# Editing an antibody Fv against an actinomycete N-acetyltransferase

Target sequence (possibly a single domain of the enzyme): MTDDNRTNDPAANGDRDRDENETPVRDDNRAIPGDREIEVRDELENNRFALVVDEEYAGFAYYEKFTGMRDFTHTEIEGAFEGQGLSKILIKEALDQAIIAGDEIVATCPAVRRFIRKNPEYRDRVRVNE

Starting Fv: VH: QVQLVQSGAEVKKPGSSVKVSCKASGYTFSRYGLHWVRQAPGQGLEWIGWIISGLGWIEYNEKFKGKATITADESTNTAYMELSSLRSEDTAVYYCARSEDSPGLDYWGQGTLVTVSS VL: DIQMTQSPSTLSASVGDRVTITCRSSQSVTLFLGVNMLEWYQQKPGKAPKLLIYKASNLQSGVPARFSGSGSGTEFTLTISSLQPDDFATYYCFQTYSRSFTFGQGTKVEVK

Folding the sequences together gives this model.
Amino acid sequence: MTDDNRTNDPAANGDRDRDENETPVRDDNRAIPGDREIEVRDELENNRFALVVDEEYAGFAYYEKFTGMRDFTHTEIEGAFEGQGLSKILIKEALDQAIIAGDEIVATCPAVRRFIRKNPEYRDRVRVNE
Amino acid sequence: QVQLVQSGAEVKKPGSSVKVSCKASGYTFSRYGLHWVRQAPGQGLEWIGWIISGLGWIEYNEKFKGKATITADESTNTAYMELSSLRSEDTAVYYCARSEDSPGLDYWGQGTLVTVSS
Amino acid sequence: DIQMTQSPSTLSASVGDRVTITCRSSQSVTLFLGVNMLEWYQQKPGKAPKLLIYKASNLQSGVPARFSGSGSGTEFTLTISSLQPDDFATYYCFQTYSRSFTFGQGTKVEVK
Repeated sequence: MTDDNRTNDPAANGDRDRDENETPVRDDNRAIPGDREIEVRDELENNRFALVVDEEYAGFAYYEKFTGMRDFTHTEIEGAFEGQGLSKILIKEALDQAIIAGDEIVATCPAVRRFIRKNPEYRDRVRVNE
Repeated sequence: QVQLVQSGAEVKKPGSSVKVSCKASGYTFSRYGLHWVRQAPGQGLEWIGWIISGLGWIEYNEKFKGKATITADESTNTAYMELSSLRSEDTAVYYCARSEDSPGLDYWGQGTLVTVSS
Repeated sequence: DIQMTQSPSTLSASVGDRVTITCRSSQSVTLFLGVNMLEWYQQKPGKAPKLLIYKASNLQSGVPARFSGSGSGTEFTLTISSLQPDDFATYYCFQTYSRSFTFGQGTKVEVK
């Protein structure tokens, strides 16, 4: 598989705006601050992508789905998880999973619009809903 | 059981127009793409365009812009394609087809023959 | 518009043959995340086309396992591993990468 710049790596277009904690989970059965398991799950039945941190819901990216497209309508991060760069992770994973599913993106959500502005590789899959 | 039923065959004179209908059943019409495809006798398939009625999204093959007009009526679950300024090379079978996720055209109508002759 | 060119235009084959059809696009139909926006259709005379393969390599439900698809970028292949009598038909590739979708011109597979 050939990505345009790569899926997780550097540069302003696809890079993180700030340091993110990607430290591996340790063997001692306790999560250490910074060794969190982060997953973004497509919950089709609820029309949302769910950000899950250490098995706890931490935020959502809601959408409406039509053939070949998803309209991302709003994004939220739960209060306890704010200020940790998690919305960028949620939005990036949600967009990647939607595109891999073959969908175009409509960005009604302001946070998703800001992300796309900073990451122009997504522009070819974005459509303005008129 | 998804079903697409098209209007009957038409014989038209050059310069006139024709409107073909495609009535859908068995699914949520407004959320799925409805496509038009034609095939002239002995020739290959040509994609004309599609509509997602719930979004008001319409796309055309560039070749058919200004020639074809695609519309839909959500109250009757019916899509339409109108061809204007008909010429003999517009003689073809016109199909409607549905797409779900990727635009895989998974269900097709029976086809409508349009014959343009003097 | 993205031009789709199939080869060969006509192919004569016998039952049991391995059949390979190529589809070439004028520009890449692979998304930056590696998804191939390419489909294959089968059509018999007097009938509507039938979807065989989507995203270049995924077999549609109900399609026999002797059909397979491969490729990426600008070149794609449909393969029938052991041709059956039911497989004499015309095959079309179809790109959905751009917003103006296009079919290839078709490849007729006929009895040798």

The site spanned strands, loops and helices of the N-acetyltransferase. VH lay along K65 to M69 and reached V106, R127 and N129, while VL covered a helical patch around I99, I100 and R125. Binder residues are marked VH or VL throughout, and unmarked residues are the target's. Numbering is sequential along each chain.

All structures and outcomes here were computed predictions, and none was measured in a lab. Each round edited the incumbent, the best design up to that point.

## Round 1: VH Y32N

VH Y32, in CDR-H1, only grazed T67. With asparagine there, the design ranked higher than the start and became the incumbent. The new residue was just as peripheral, and neighboring VH R31 lost a backbone hydrogen bond to T67, so the contacts did not explain the gain.

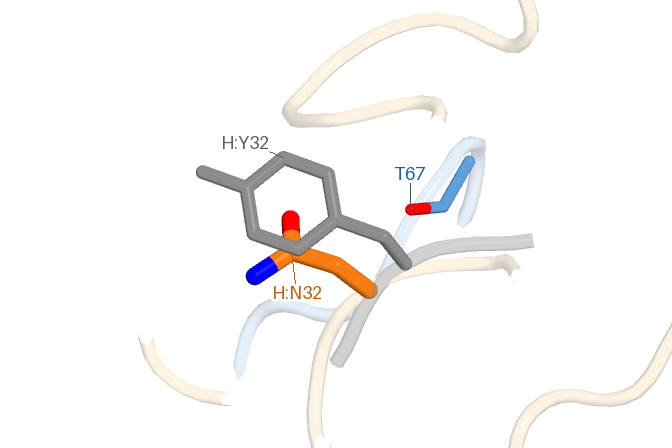
VH Y32N beside T67, with the old side chain in gray, the new one in orange and the target in blue. Each close-up shows one of several predicted models, with close polar atoms joined by dashes; the discussion ignores those that don't recur across predictions.

## Round 2: VH D101T and VL R99M

The backbone of VH D101 (CDR-H3) hydrogen-bonded to K65 and G68. VL R99 (CDR-L3) formed a salt bridge with E104 and lay against the like-charged R127.

The pair scored below the incumbent and was dropped. Threonine kept only the K65 bond, and methionine rested against G68 and E104. Losing polar contacts may have outweighed any relief of repulsion, though neither edit was tested alone.

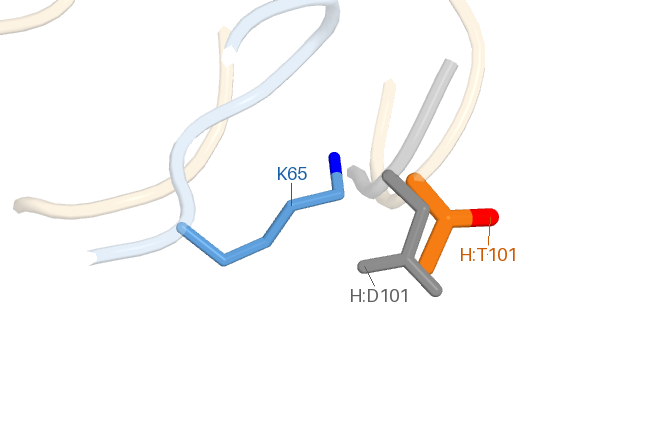
VH D101T with target residue K65.

## Round 3: VH G104A and VL L31N

VH G104 (CDR-H3) had no lasting contact with the target, while VL L31 (CDR-L1) leaned on R125. Together the edits were predicted to strengthen binding, and both were kept.

Alanine stayed clear of the target, but asparagine hydrogen-bonded to the I99 backbone. CDR-H2 also traded contacts, gaining backbone bonds from VH L55 and VH G56 to N129. The amide may have suited an exposed backbone group, or alanine may have stiffened its loop.

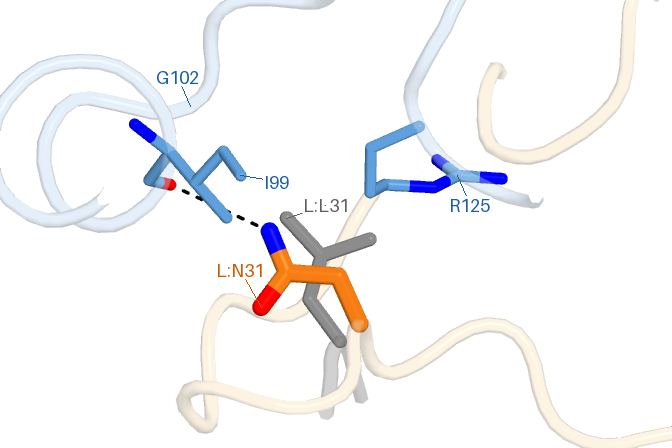
VL L31N among I99, G102 and R125.

## Round 4: VH W50E

In CDR-H2, VH W50 covered T67 and M69. The glutamate variant ranked far worse, and tryptophan stayed. Glutamate merely brushed T67 and R127, and the loop's backbone bonds to N129 disappeared. A small charged group probably could not replace the broad ring against the nonpolar M69.

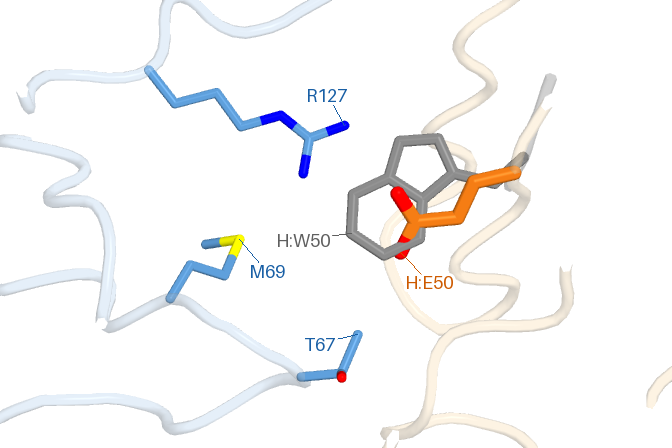
VH W50E with T67, M69 and R127.

## Round 5: VL N31T and VL Y97F

VL N31 bonded to the I99 backbone. VL Y97 (CDR-L3) hydrogen-bonded to D124, rested on R125 and used its backbone to bond with R125 and R127. This combination was expected to reduce affinity and was not kept.

Threonine touched R125 in place of I99. Phenylalanine, lacking the hydroxyl, lost the D124 bond along with the backbone bonds and only skimmed R125. Lost hydrogen bonds at either position could account for the decline.

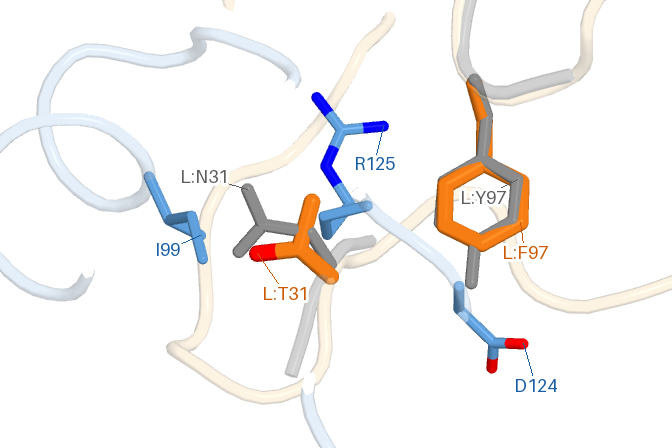
VL Y97F and VL N31T near I99, D124 and R125.

## Round 6: VH R31W and VH G56E

VH R31 (CDR-H1) made a salt bridge with E64, lay against F66 and bonded to the backbones of K65 and T67. The backbone of VH G56 (CDR-H2) bonded to N129. The variant scored far below the incumbent and was discarded.

Tryptophan preserved the F66 and T67 contacts but gave up E64 and K65. Glutamate found no steady partner, and the loop's bonds to N129 vanished. Removing a positive charge while adding a negative one plausibly suited this acidic target poorly, but the two effects were not separated.

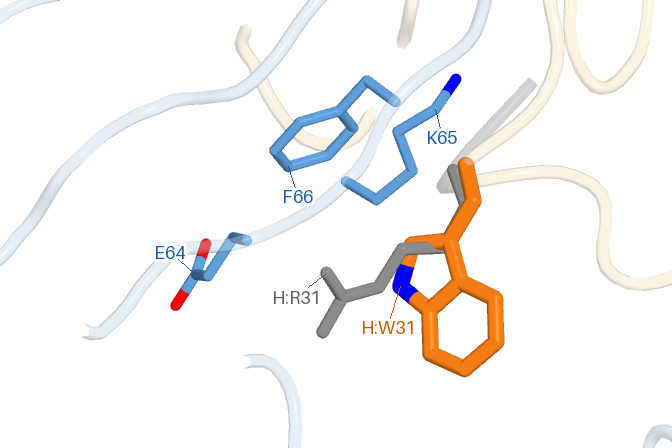
VH R31W beside E64, K65 and F66.

## Round 7: VH L55D

VH L55, in CDR-H2, sat against F66 with its backbone bonded to N129. Aspartate was predicted to weaken binding greatly, so leucine remained. The new residue still touched F66, but the pose shifted, and VH W50 and VH W57 both left M69. Placing a carboxylate on a largely nonpolar surface was the likely cost.

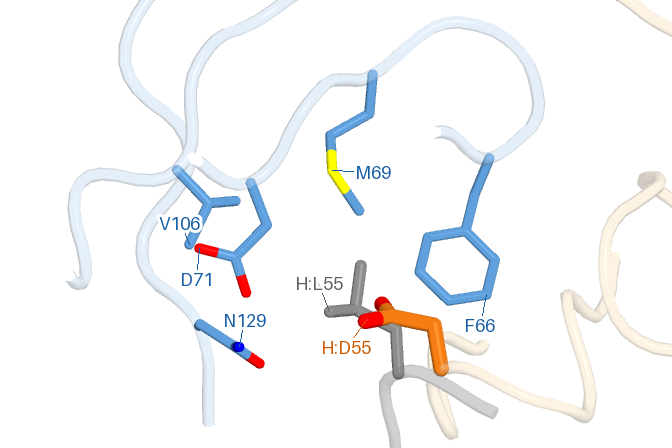
VH L55D with F66, M69, D71, V106 and N129.

## Round 8: VH I52L and VL Y97L

VH I52 (CDR-H2) touched F66 and M69, and VL Y97 engaged D124, R125 and R127. With leucine at both positions the design ranked far lower and was set aside.

VH L52 reached F66 but not M69, VL L97 kept only a faint contact with R125, and the CDR-H2 backbone bonds to N129 were lost. Altered branching may have spoiled the VH fit, although removing the tyrosine could have mattered as much.

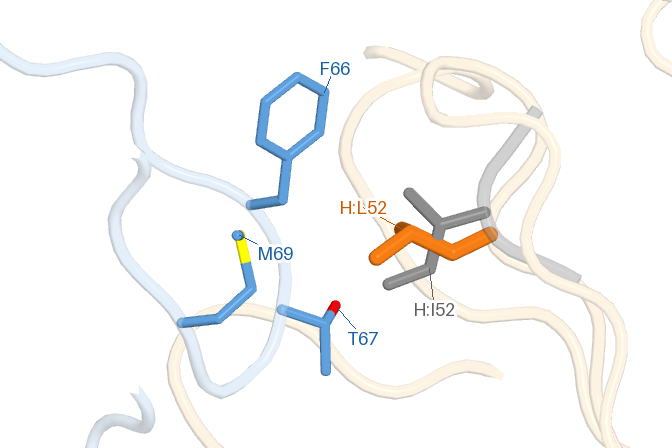
VH I52L against F66, T67 and M69.

## Round 9: VH L55F

Phenylalanine replaced VH L55, which contacted F66 and N129. The result ranked about level with the incumbent, which kept its place. The ring spread over F66, M69, D71 and V106, but the backbone bonds to N129 went, as did the contact of VH W50 with M69. The position apparently tolerated a larger hydrophobic group, with gains and losses cancelling.

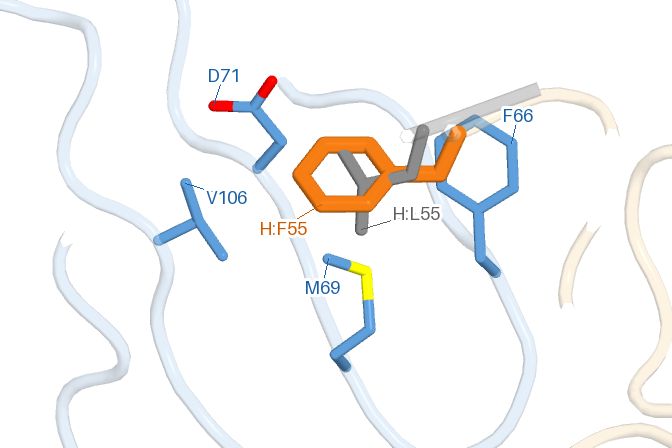
VH L55F among F66, M69, D71 and V106.

## Round 10: VH W57Y and VL L33K

VH W57 (CDR-H2) lay across M69, R127, V128 and N129. VL L33 (CDR-L1) met the helix at D96, I99 and I100. The edits were expected to enhance affinity, and this design became the incumbent.

Lysine kept the helix contacts and added a salt bridge to D96, despite the nearby positive K92. Tyrosine retained M69, R127 and V128, while VH L55 settled against D71, V106 and N129. Lysine's long chain and charged tip may have suited the mixed helical surface, and the smaller VH ring may have made room for its neighbor. Neither could be credited alone.

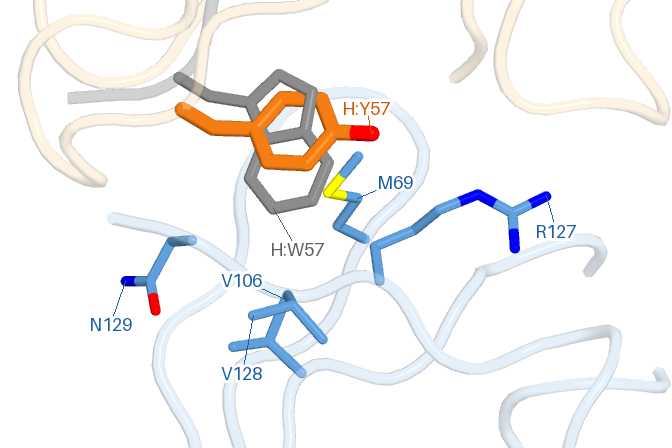
VH W57Y with M69, V106, R127, V128 and N129.

## Round 11: VH G54I

VH G54, in CDR-H2, made only glancing contact with F66. Isoleucine ranked worse and was not carried forward. It did pack against F66, but adjacent VH L55 no longer nestled against D71, V106 and N129. The added bulk seemed to disturb more packing than it supplied.

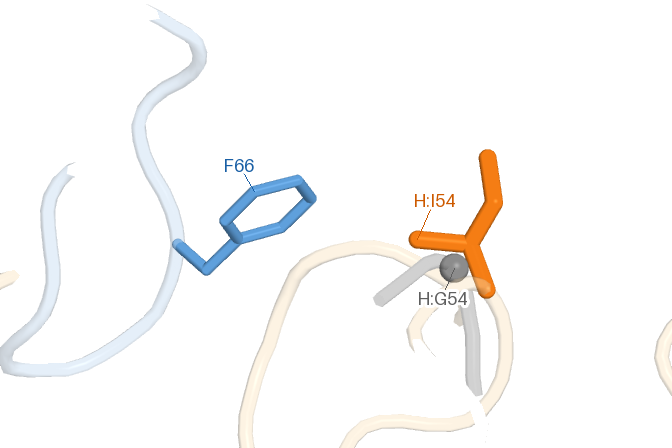
VH G54I next to F66.

## Round 12: VH Y57F

This edit removed the hydroxyl from VH Y57, which touched M69, R127 and V128. The variant scored below the incumbent, so tyrosine was retained. Phenylalanine held M69 and R127 but lost V128. The hydroxyl had shown no hydrogen bond to the target, so it may have helped by extending or positioning the side chain.

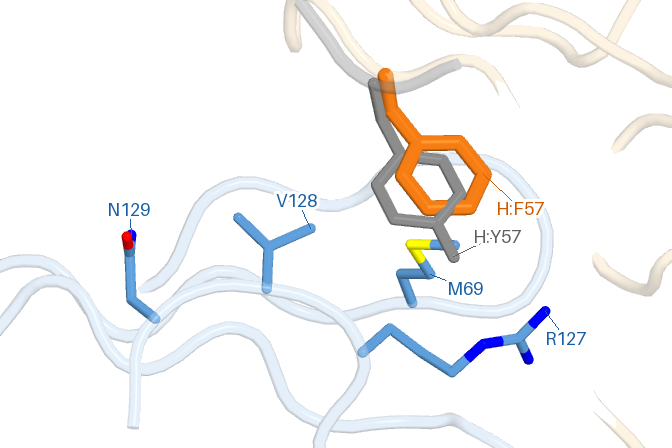
VH Y57F near M69, R127, V128 and N129.

## Round 13: VH P103Q

VH P103 (CDR-H3) lightly touched T67 and G68. Predicted binding weakened sharply with glutamine, and the incumbent stood. The new side chain hydrogen-bonded to the G68 backbone, yet VH W50 came away from T67 and VH L55 from D71 and V106. Proline's rigidity had probably supported a loop shape on which other contacts depended.

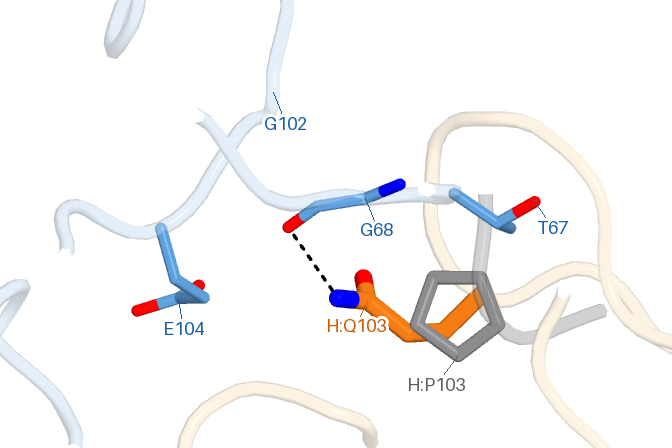
VH P103Q with T67, G68, G102 and E104.

## Round 14: VH L55E

By now VH L55 fitted among F66, D71, V106 and N129, with a backbone bond to N129. Glutamate ranked far lower and was rejected. The variant could not be placed reliably on the target, so its contacts were unknown. As with aspartate, a negative charge near hydrophobic residues and the acidic D71 was a plausible cause.

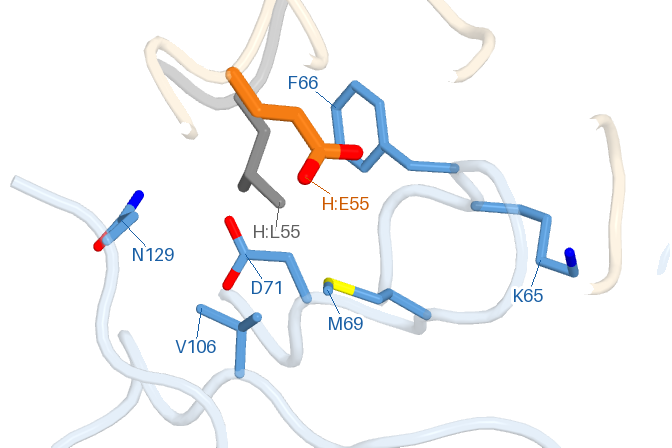
VH L55E laid onto the earlier design's pose, with K65, F66, M69, D71, V106 and N129.

## Round 15: VH Y57F and VL K33Y

VH Y57 rested on M69, R127 and V128, while VL K33 paired with D96 and lay along I99 and I100. The double edit was expected to reduce affinity substantially and was dropped.

Phenylalanine again lost V128. Tyrosine kept the helix packing but exchanged the D96 salt bridge for a hydrogen bond, and VL F32 lost I99. Since VH Y57F alone had cost less, the VL edit likely added to the decline, perhaps through lost charge or extra bulk.

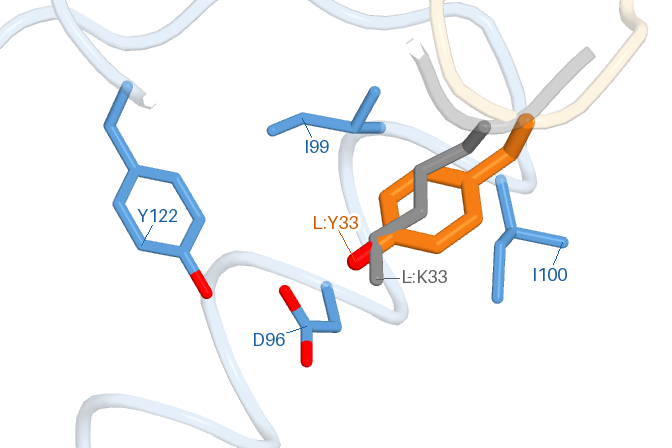
VL K33Y beside D96, I99, I100 and Y122.

## Round 16: VH G56N and VL K33Y

VH G56 just reached E130, and VL K33 held its salt bridge to D96 and its contacts with I99 and I100. Against the incumbent this pair ranked far worse, and neither edit was kept.

Asparagine made a main-chain hydrogen bond with the E130 backbone, but VH L55 lost its packing against N129. Tyrosine again replaced the salt bridge with a hydrogen bond. The repeat pointed toward VL K33Y, though losing glycine's flexibility may also have contributed.

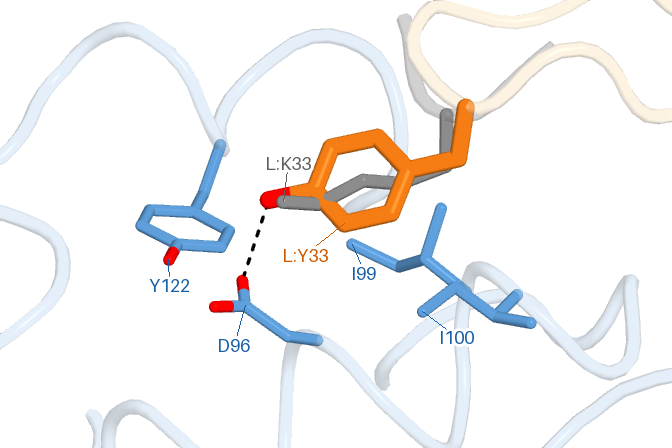
VL K33Y in this variant, with D96, I99, I100 and Y122.

## Round 17: VH N32S and VL Y97E

VH N32 scarcely met T67. VL Y97 lay against R125, with backbone bonds to R125 and R127. The design scored far below the incumbent, which was unchanged.

Serine remained marginal. Glutamate gained a salt bridge with R125 but lost the packing and backbone bonds, and VL R99 lost its bond to the V126 backbone. A charge pair may have been a poor substitute for the ring, although the VH edit could not be excluded, since that position had mattered in round 1.

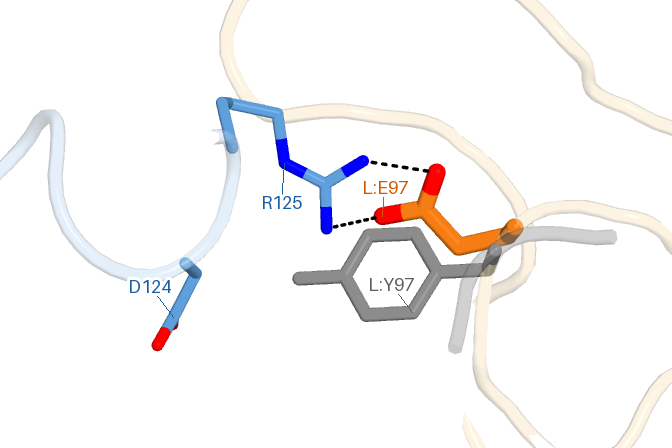
VL Y97E with D124 and R125.

## The resulting design

The best design came from round 10 and ranked far higher than the start, with a confidently predicted interface. It carried VH Y32N, VH W57Y, VH G104A, VL L31N and VL L33K.

Final Fv: VH: QVQLVQSGAEVKKPGSSVKVSCKASGYTFSRNGLHWVRQAPGQGLEWIGWIISGLGYIEYNEKFKGKATITADESTNTAYMELSSLRSEDTAVYYCARSEDSPALDYWGQGTLVTVSS VL: DIQMTQSPSTLSASVGDRVTITCRSSQSVTNFKGVNMLEWYQQKPGKAPKLLIYKASNLQSGVPARFSGSGSGTEFTLTISSLQPDDFATYYCFQTYSRSFTFGQGTKVEVK

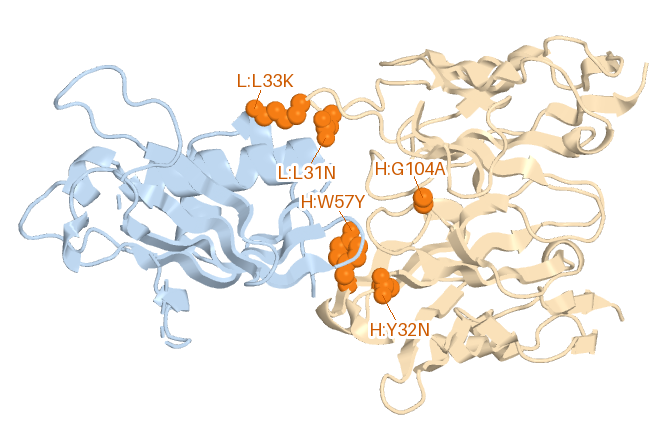
The whole final complex, with the target in pale blue, the binder in pale orange and side chains that differ from the start as orange spheres.

## What this target wanted from a binder

The predictions favored hydrophobic cover over F66, M69 and V106, supplied by VH W50, VH I52 and leucine or phenylalanine at VH 55. Beside them, tyrosine was preferred to phenylalanine at VH 57. The backbones of VH R31, VH G33 and VH S99 to VH D101 hydrogen-bonded along the stretch from K65 to G68.

Favored designs also set positive side chains against target acids, with VH R31 at E64 and VL K33 at D96. VL F32 and VL V35 covered I99 and I100, VL N31 offered an amide to the I99 backbone, VL Y97 laid its ring on R125, and VL R99 bonded to the V126 backbone. Where these positions were edited, the edits came in pairs, so individual preferences were less certain.

The predictions disfavored acids at VH 50 and VH 55, isoleucine in place of VH G54, tyrosine at VL 33, and every pair that replaced VL Y97 or VH G56. Residues with little contact also counted, as asparagine outranked tyrosine at VH 32 and proline far outranked glutamine at VH 103. A new contact often failed to improve predicted binding when established packing was lost nearby.